Substitutions in a nanobody against an S1 motif domain

The target was the S1 motif domain of polyribonucleotide nucleotidyltransferase from Rubrobacter xylanophilus.

Target sequence: GDIYVGKVVKTTNFGAFVELTPGRDGLLHISRLAPGKQRVRRVEDVLNEGDVVKVRVLEIDKQNRISLEMV

Starting nanobody, numbered sequentially along the chain: EVQLVESGGGLVKPGGSLRLSCAASGFKFETYAIAWFRQAPGKEREFVSKIINEEFTLYADSVKGRFTISRDNAKNSLYLQMNSLRAEDTAVYYCARYDSRSGGNSYIWGQGTLVTVSS

Folding the sequences together gives this model.
């Protein structure tokens, strides 16, 4: 549930990686980029490398992969 | 063809307010984040604000708390409400959409609308 201000470091077809702290990235999955009525077709249509975003940690899995959502 | 047309610029005194509009056509507006940039005389174009959807917005630190970005997807329109204007906000303001087909760092730009903040 922690909230971070992070920088988008890479976009892929399934989401954006956001640097939360040096060396620690989380994934903003494409399904989390338009949580209401709007459909996001491509991650690069809405986020770019260098964007500074406010995100919440949803979970950390057993491989220490961090899942994020926009806030 | 993709078109972005800004309007609403003008002369305003420090402390005043303006609302900019951007009319979009030629693409599925609701599926894109749309941004405002500005360029002051003699300076490079700088990021001002971006709206991803109606709920998620990004702001440059210099405008947080003073500017509000919004969109109306039914009207294919983007807005920037600018309050508590300062002389350093003087610039040509551009509406922009990222153009991923151009190999990375390209934007599609409108023609710009001039905002002058002066006594």
């Amino acid at each position: 549930g922690d909230i971070y201000v992070g920088k988008v470091v890479k976009t892929t077809n399934f989401g954006a990686f956001v640097e939360l702290t040096p060396g620690r990235d989380g994934l903003l999955h494409i399904s989390r980029l338009a949580p209401g009525k709007q459909r996001v077709r491509r991650v690069e249509d809405v986020l770019n490398e260098g964007d500074v975003v406010k995100v919440r940690v949803l979970e950390i899995d057993k491989q220490n992969r961090i899942s994020l959502e926009m806030v | 063809e993709v078109q972005l047309v800004e309007s609403g610029g003008g002369l305003v005194k420090p402390g005043g307010s303006l609302r900019l509009s951007c009319a979009a056509s030629g693409f599925k507006f609701e599926t894109y984040a749309i941004a405002w940039f500005r360029q002051a005389p003699g300076k490079e174009r700088e990021f001002v604000s971006k709206i991803i959807n109606e709920e998620f917005t990004l702001y440059a630190d210099s405008v947080k708390g003073r500017f509000t970005i919004s969109r109306d997807n039914a009207k294919n329109s983007l807005y920037l409400q600018m309050n508590s204007l300062r002389a350093e906000d003087t610039a040509v303001y551009y509406c922009a959409r990222y153009d991923s087909r151009s190999g990375g760092n390209s934007y599609i730009w409108g023609q710009g609308t001039l905002v002058t903040v002066s006594s």

All structures and outcomes here came from computational prediction, and none was measured in an assay.

The first candidate carried Y32H in the binder's CDR1, where tyrosine rested against target D45. Predicted binding was preserved. Histidine touched the same aspartate, suggesting that either ring served in this pose. The starting design remained the template, the best design so far.

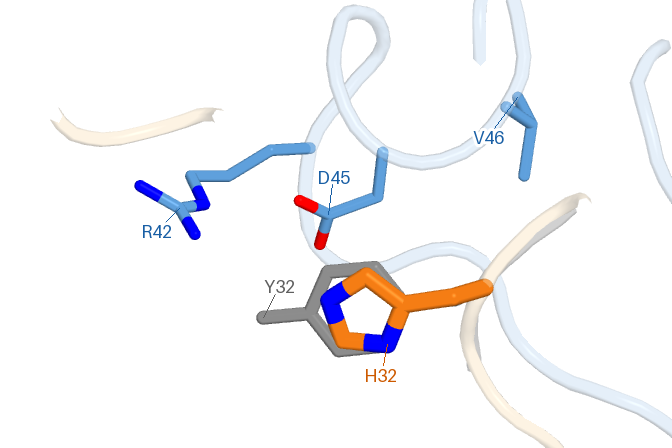
Y32H beside target R42, D45 and V46, with the old side chain gray, the new one orange and target residues blue. In every panel, a dashed line is a polar contact in that particular model; a bond that most other predictions lack is treated as absent in the text.

In K28T+Y98R, the CDR1 lysine had no steady partner, while the CDR3 tyrosine lay against target E44 and N48. Carrying both substitutions, the binder was predicted to bind better, and it became the template. T28 reached target R41, and R98 kept the tyrosine's partners. Arginine may have suited the acidic E44, and removing lysine may have eased repulsion near R41, but neither substitution was tested alone.

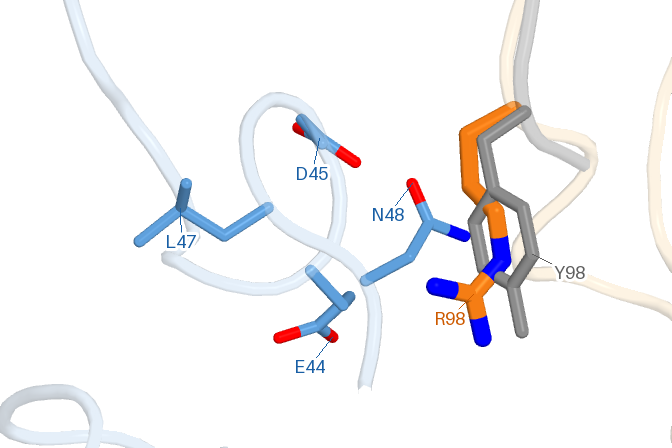
Y98R with target E44, D45, L47 and N48.

T31Y replaced a CDR1 threonine that touched target R41. The computed outcome was flat for binding, and the template stayed. Tyrosine added a hydrogen bond to R41 while binder T28 lost its contact there, so gain and loss perhaps cancelled.

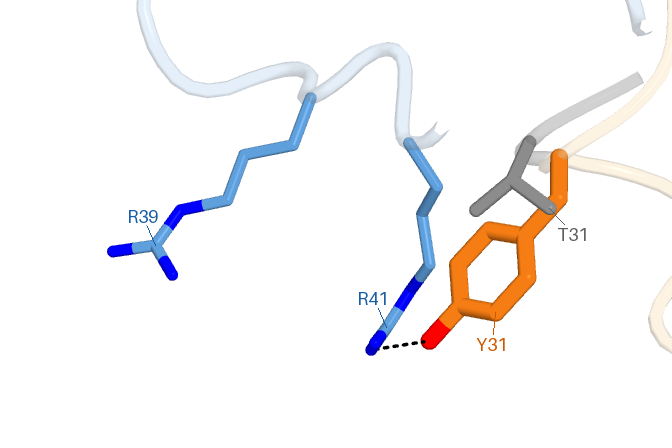
T31Y with target R39 and R41.

Y32N+Y107T removed two tyrosines, one against target D45 and the other, in CDR3, hydrogen-bonded to target N48. The modelled interface was plausibly far less stable, and the pair was dropped. No reliable pose emerged, so the new contacts were unknown. The shorter side chains may have failed to reach their partners.

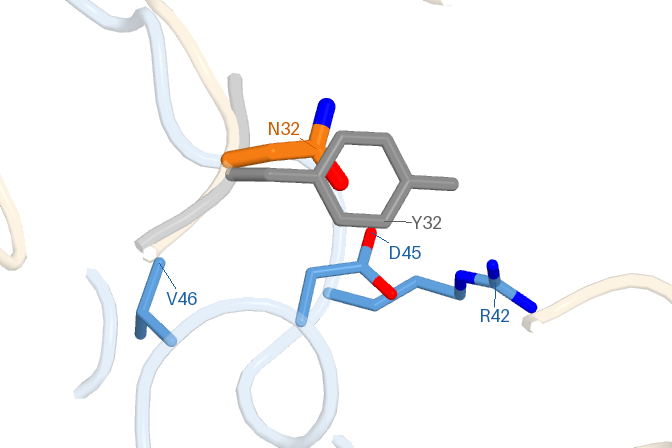
Y32N laid onto the earlier pose, with target R42, D45 and V46.

N53L changed a CDR2 asparagine that hydrogen-bonded to the backbone of target L33. Binding was predicted to hold about level, and asparagine was kept. Leucine leaned on target A34 instead, and binder T28 left target R41. Nonpolar contact possibly made up for the lost bond.

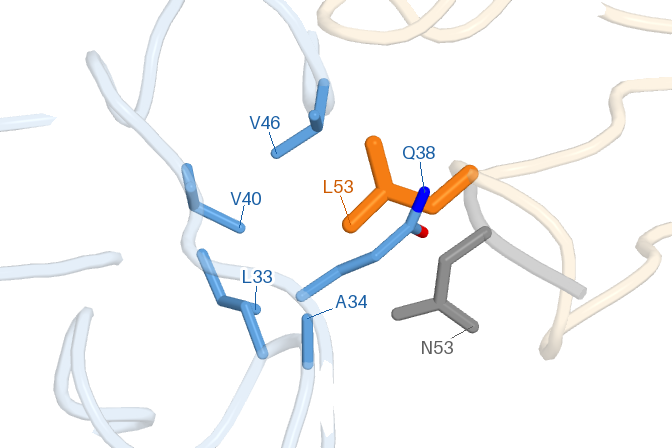
N53L with target L33, A34, Q38, V40 and V46.

S100D+Y107F altered two CDR3 residues. The serine had hydrogen-bonded to target R42 and touched E44, and the tyrosine had bonded to target N48. With this pair, the binder was expected to bind far worse than the template, and it could not be placed with confidence. Aspartate may have been repelled by E44, and phenylalanine lacks a hydroxyl to offer N48. Either could have been responsible.

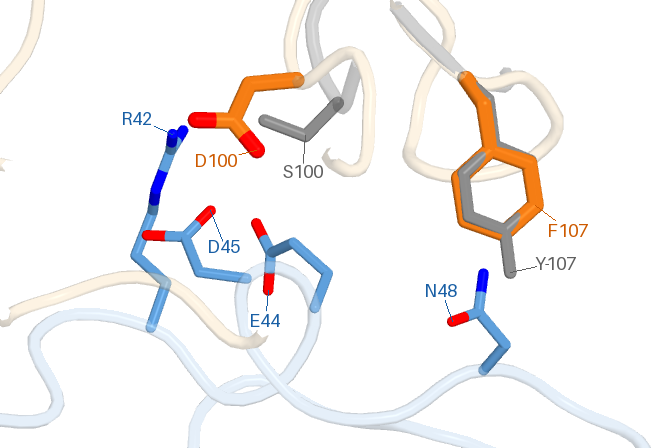
S100D+Y107F laid onto the earlier pose, with target R42, E44, D45 and N48.

K50E reversed the charge of a CDR2 lysine that formed a salt bridge with target D51 and hydrogen bonds with target N48 and the V46 backbone. The computed outcome was strongly negative for binding, so lysine stayed. There was no dependable pose, but glutamate cannot donate those bonds and would probably have repelled D51.

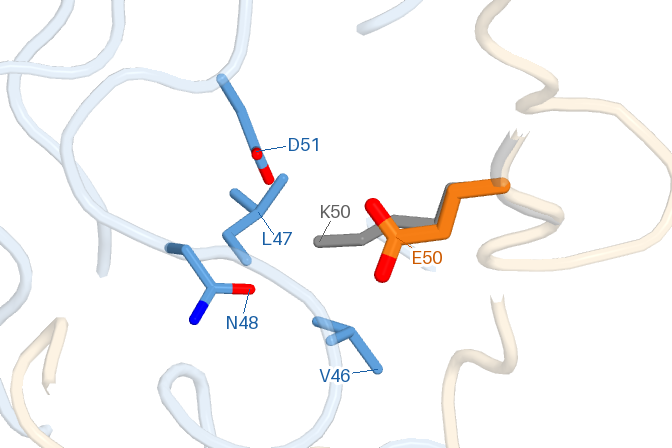
K50E laid onto the earlier pose, with target V46, L47, N48 and D51.

A33Q enlarged a CDR1 alanine that sat against target V46 and shared a backbone-to-backbone hydrogen bond with target D45. The predicted interface was much less stable, and alanine was retained. No trustworthy pose was found. With the two backbones so close, there was probably little room for glutamine.

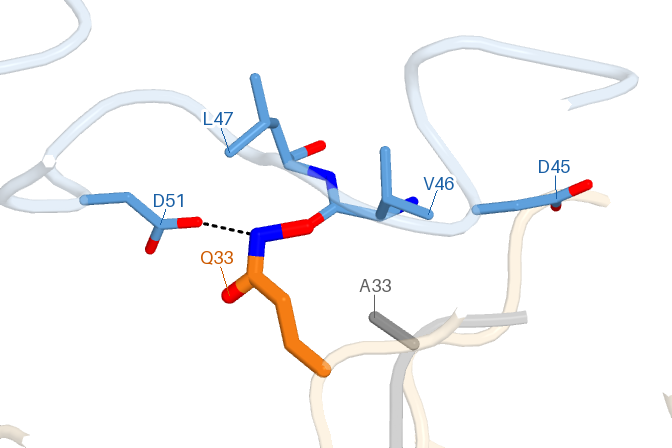
A33Q with target D45, V46, L47 and D51.

E54W replaced a CDR2 glutamate that only grazed target K37. Modelled binding was essentially preserved, and the template stood. Tryptophan found no lasting partner, which suggested that this position contributed little.

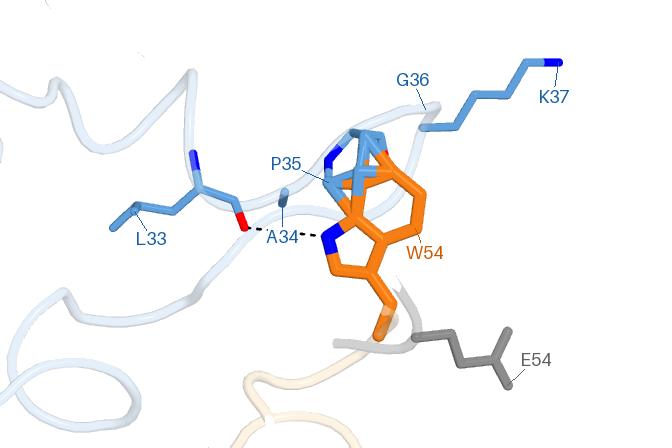
E54W beside the target stretch from L33 to K37.

F56N exchanged a CDR2 phenylalanine that lay against target L33, P35, M70 and V71. Carrying it, the binder was greatly improved in predicted binding and became the template. The pose shifted, with N56 touching target V53, K54 and M70 and hydrogen-bonding to the backbone of K54 and V71. Binder N53 moved its bond from the backbone of target L33 to that of V71, and binder I52 reached target M70. Binder T28 and T31 both left target R41, with T31 meeting target Q38. The small amide probably satisfied backbone groups that a phenyl ring could not.

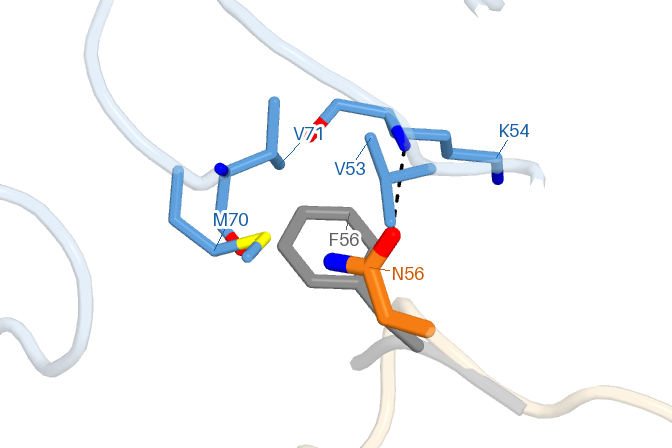
F56N with the old binder laid onto the new pose, beside target V53, K54, M70 and V71.

Y32H was tried again on this template, where the tyrosine still lay against target D45. The modelled interface was plausibly more stable, and the substitution was carried forward. Histidine kept the D45 contact, while binder T31 gained packing against target V40 and binder R98 against target N48. The smaller ring may have let its neighbors settle in the shifted pose. A substitution that was neutral in one background could therefore matter in another.

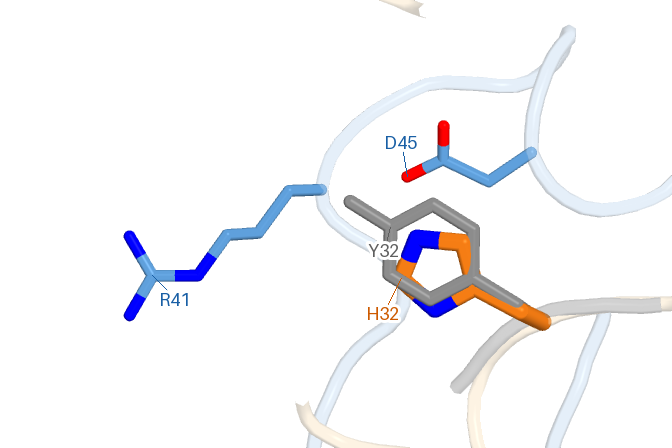
Y32H with target R41 and D45.

R98S shortened the CDR3 arginine that lay along target E44 and N48 and hydrogen-bonded to the latter. Predicted binding was severely impaired, so arginine stayed. Serine still bonded to N48 but lost the packing. The pose moved and, despite some new contacts, binder E55 lost a salt bridge to target K54 and binder N53 its bond to target V71. Length and positive charge seemed to matter beyond the hydrogen bond alone.

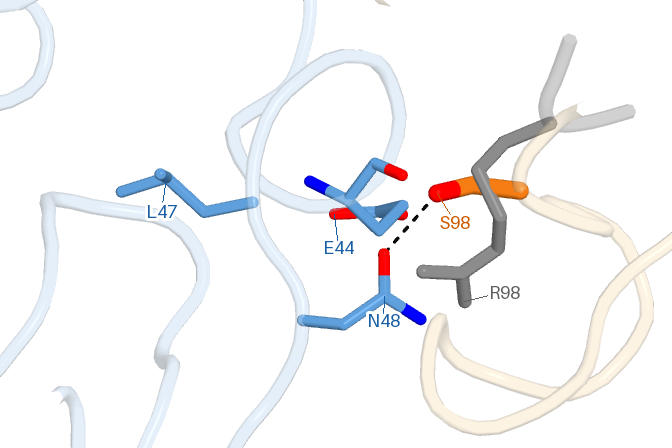
R98S with target E44, L47 and N48.

I52V+E55K changed two CDR2 residues. The isoleucine had touched target V46 and M70, while the glutamate had paired with target K54 and touched V71. The resulting binder was predicted to bind far worse than the template. Both new residues kept the nonpolar partners, but the salt bridge vanished, as did the contacts of binder N56, L58 and R98 with target V53, D51 and E44, respectively. Lysine facing lysine was a likely cost, though the smaller valine may have contributed.

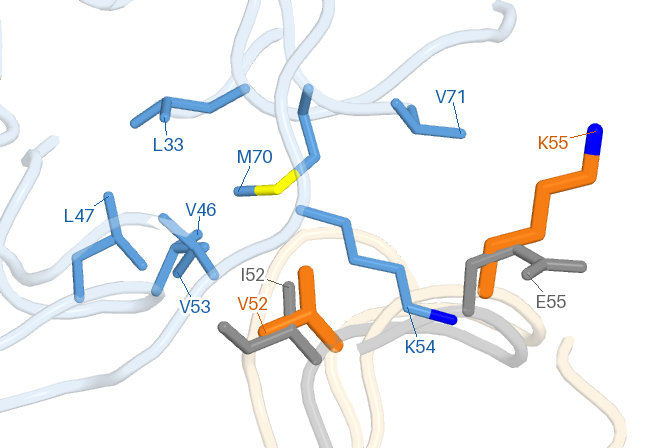
I52V+E55K with target V46, V53, K54, M70 and V71.

I52L altered only that isoleucine against target V46 and M70. Computed against the template, the outcome was strongly negative for binding. Leucine touched the same residues, and binder N56 lost contact with target V53. So small a change hardly explained the drop, although isoleucine's particular branching may have fitted better.

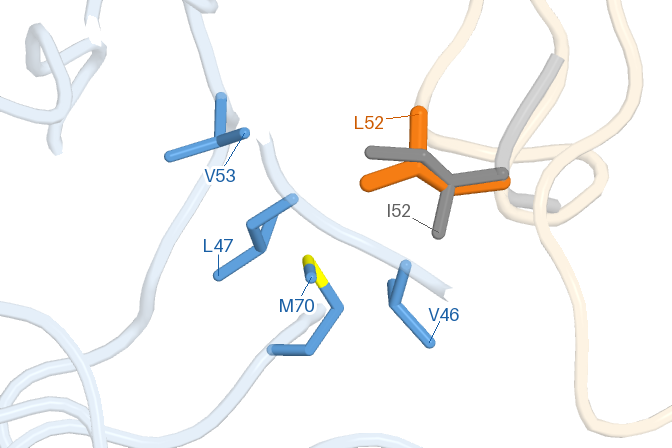
I52L with target V46, L47, V53 and M70.

T31W replaced the CDR1 threonine, which by now rested on target Q38 and V40. The predicted interface was far less stable, and threonine was kept. Tryptophan lay against target R41 in a shifted pose. Binder L58 and N105 gained contacts, but binder N53 and E55 lost their hold on target V71, and the salt bridge to target K54 broke. Since tyrosine had been tolerated here earlier, bulk perhaps became costly only with the larger ring or the newer pose.

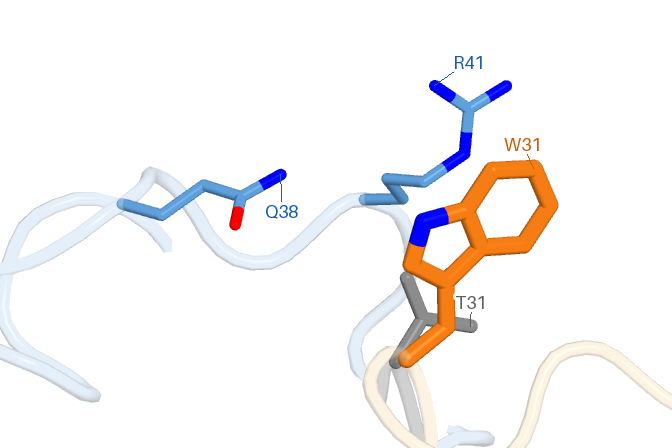
T31W with the old binder laid onto the new pose, beside target Q38 and R41.

N56T changed the CDR2 asparagine that touched target V53 and K54 and bonded to the backbone of K54 and V71. Binding was predicted to be heavily impaired, and the template was retained. Threonine only brushed target L33 and M70, and in the altered pose binder T31 left target Q38 and V40 while binder I52 left M70. As both threonine and phenylalanine fared far worse than asparagine, the amide's reach and bonding geometry probably mattered more than smallness or polarity alone.

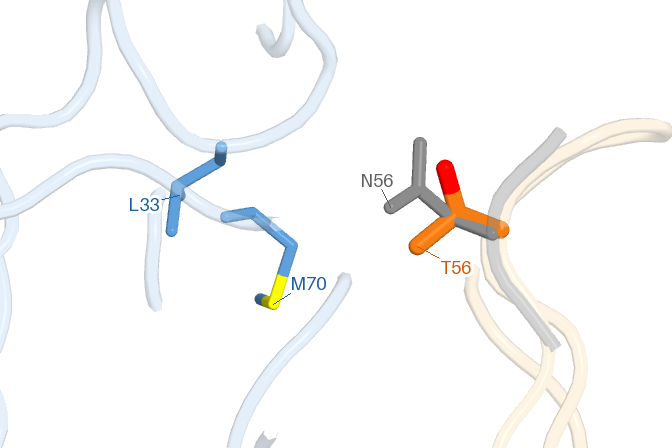
N56T with the old binder laid onto the new pose, beside target L33 and M70.

E55V removed the CDR2 glutamate that bridged to target K54 and touched V71. Carrying it, the binder fell far below the template in expected binding. Valine made no steady contact, which supported the inference that the charge pair was important.

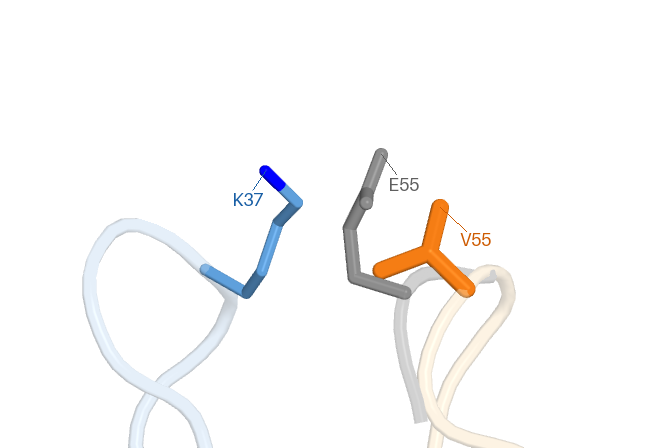
E55V with target K37.

The best design overall was K28T+Y32H+F56N+Y98R. It had a confidently modelled interface and was predicted to bind far better than the start.

Final sequence: EVQLVESGGGLVKPGGSLRLSCAASGFTFETHAIAWFRQAPGKEREFVSKIINEENTLYADSVKGRFTISRDNAKNSLYLQMNSLRAEDTAVYYCARRDSRSGGNSYIWGQGTLVTVSS

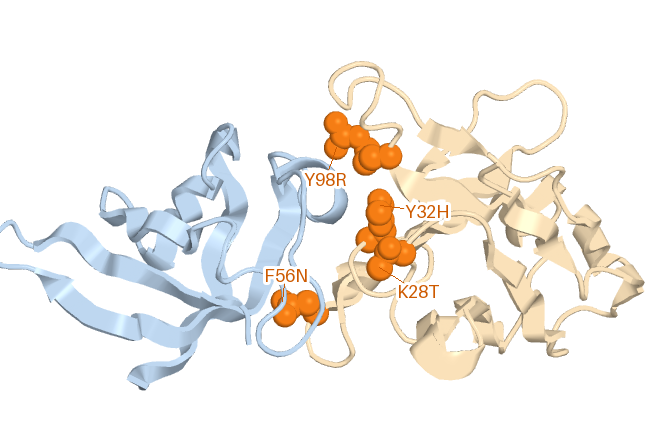
The final complex, with the target pale blue, the binder pale orange and the side chains that differ from the start as orange spheres.

The predictions favored a binder that met this target's backbone with hydrogen bonds and its charges with opposite ones. In CDR2, that meant asparagine at 56 for the backbone of target K54 and V71, lysine at 50 for target D51, glutamate at 55 for target K54, and isoleucine at 52 against target V46 and M70. In CDR1, they favored a small alanine at 33 and, in the final pose, histidine at 32 against target D45 and a compact threonine at 31. In CDR3, arginine at 98 suited target E44 and N48, and binder S100 and Y107 seemed worth keeping, though they were changed only within paired substitutions.

The predictions disfavored losing the charges at binder positions 50, 55 and 98, placing glutamine at 33 or tryptophan at 31, and even making the mild-looking substitutions I52L and N56T.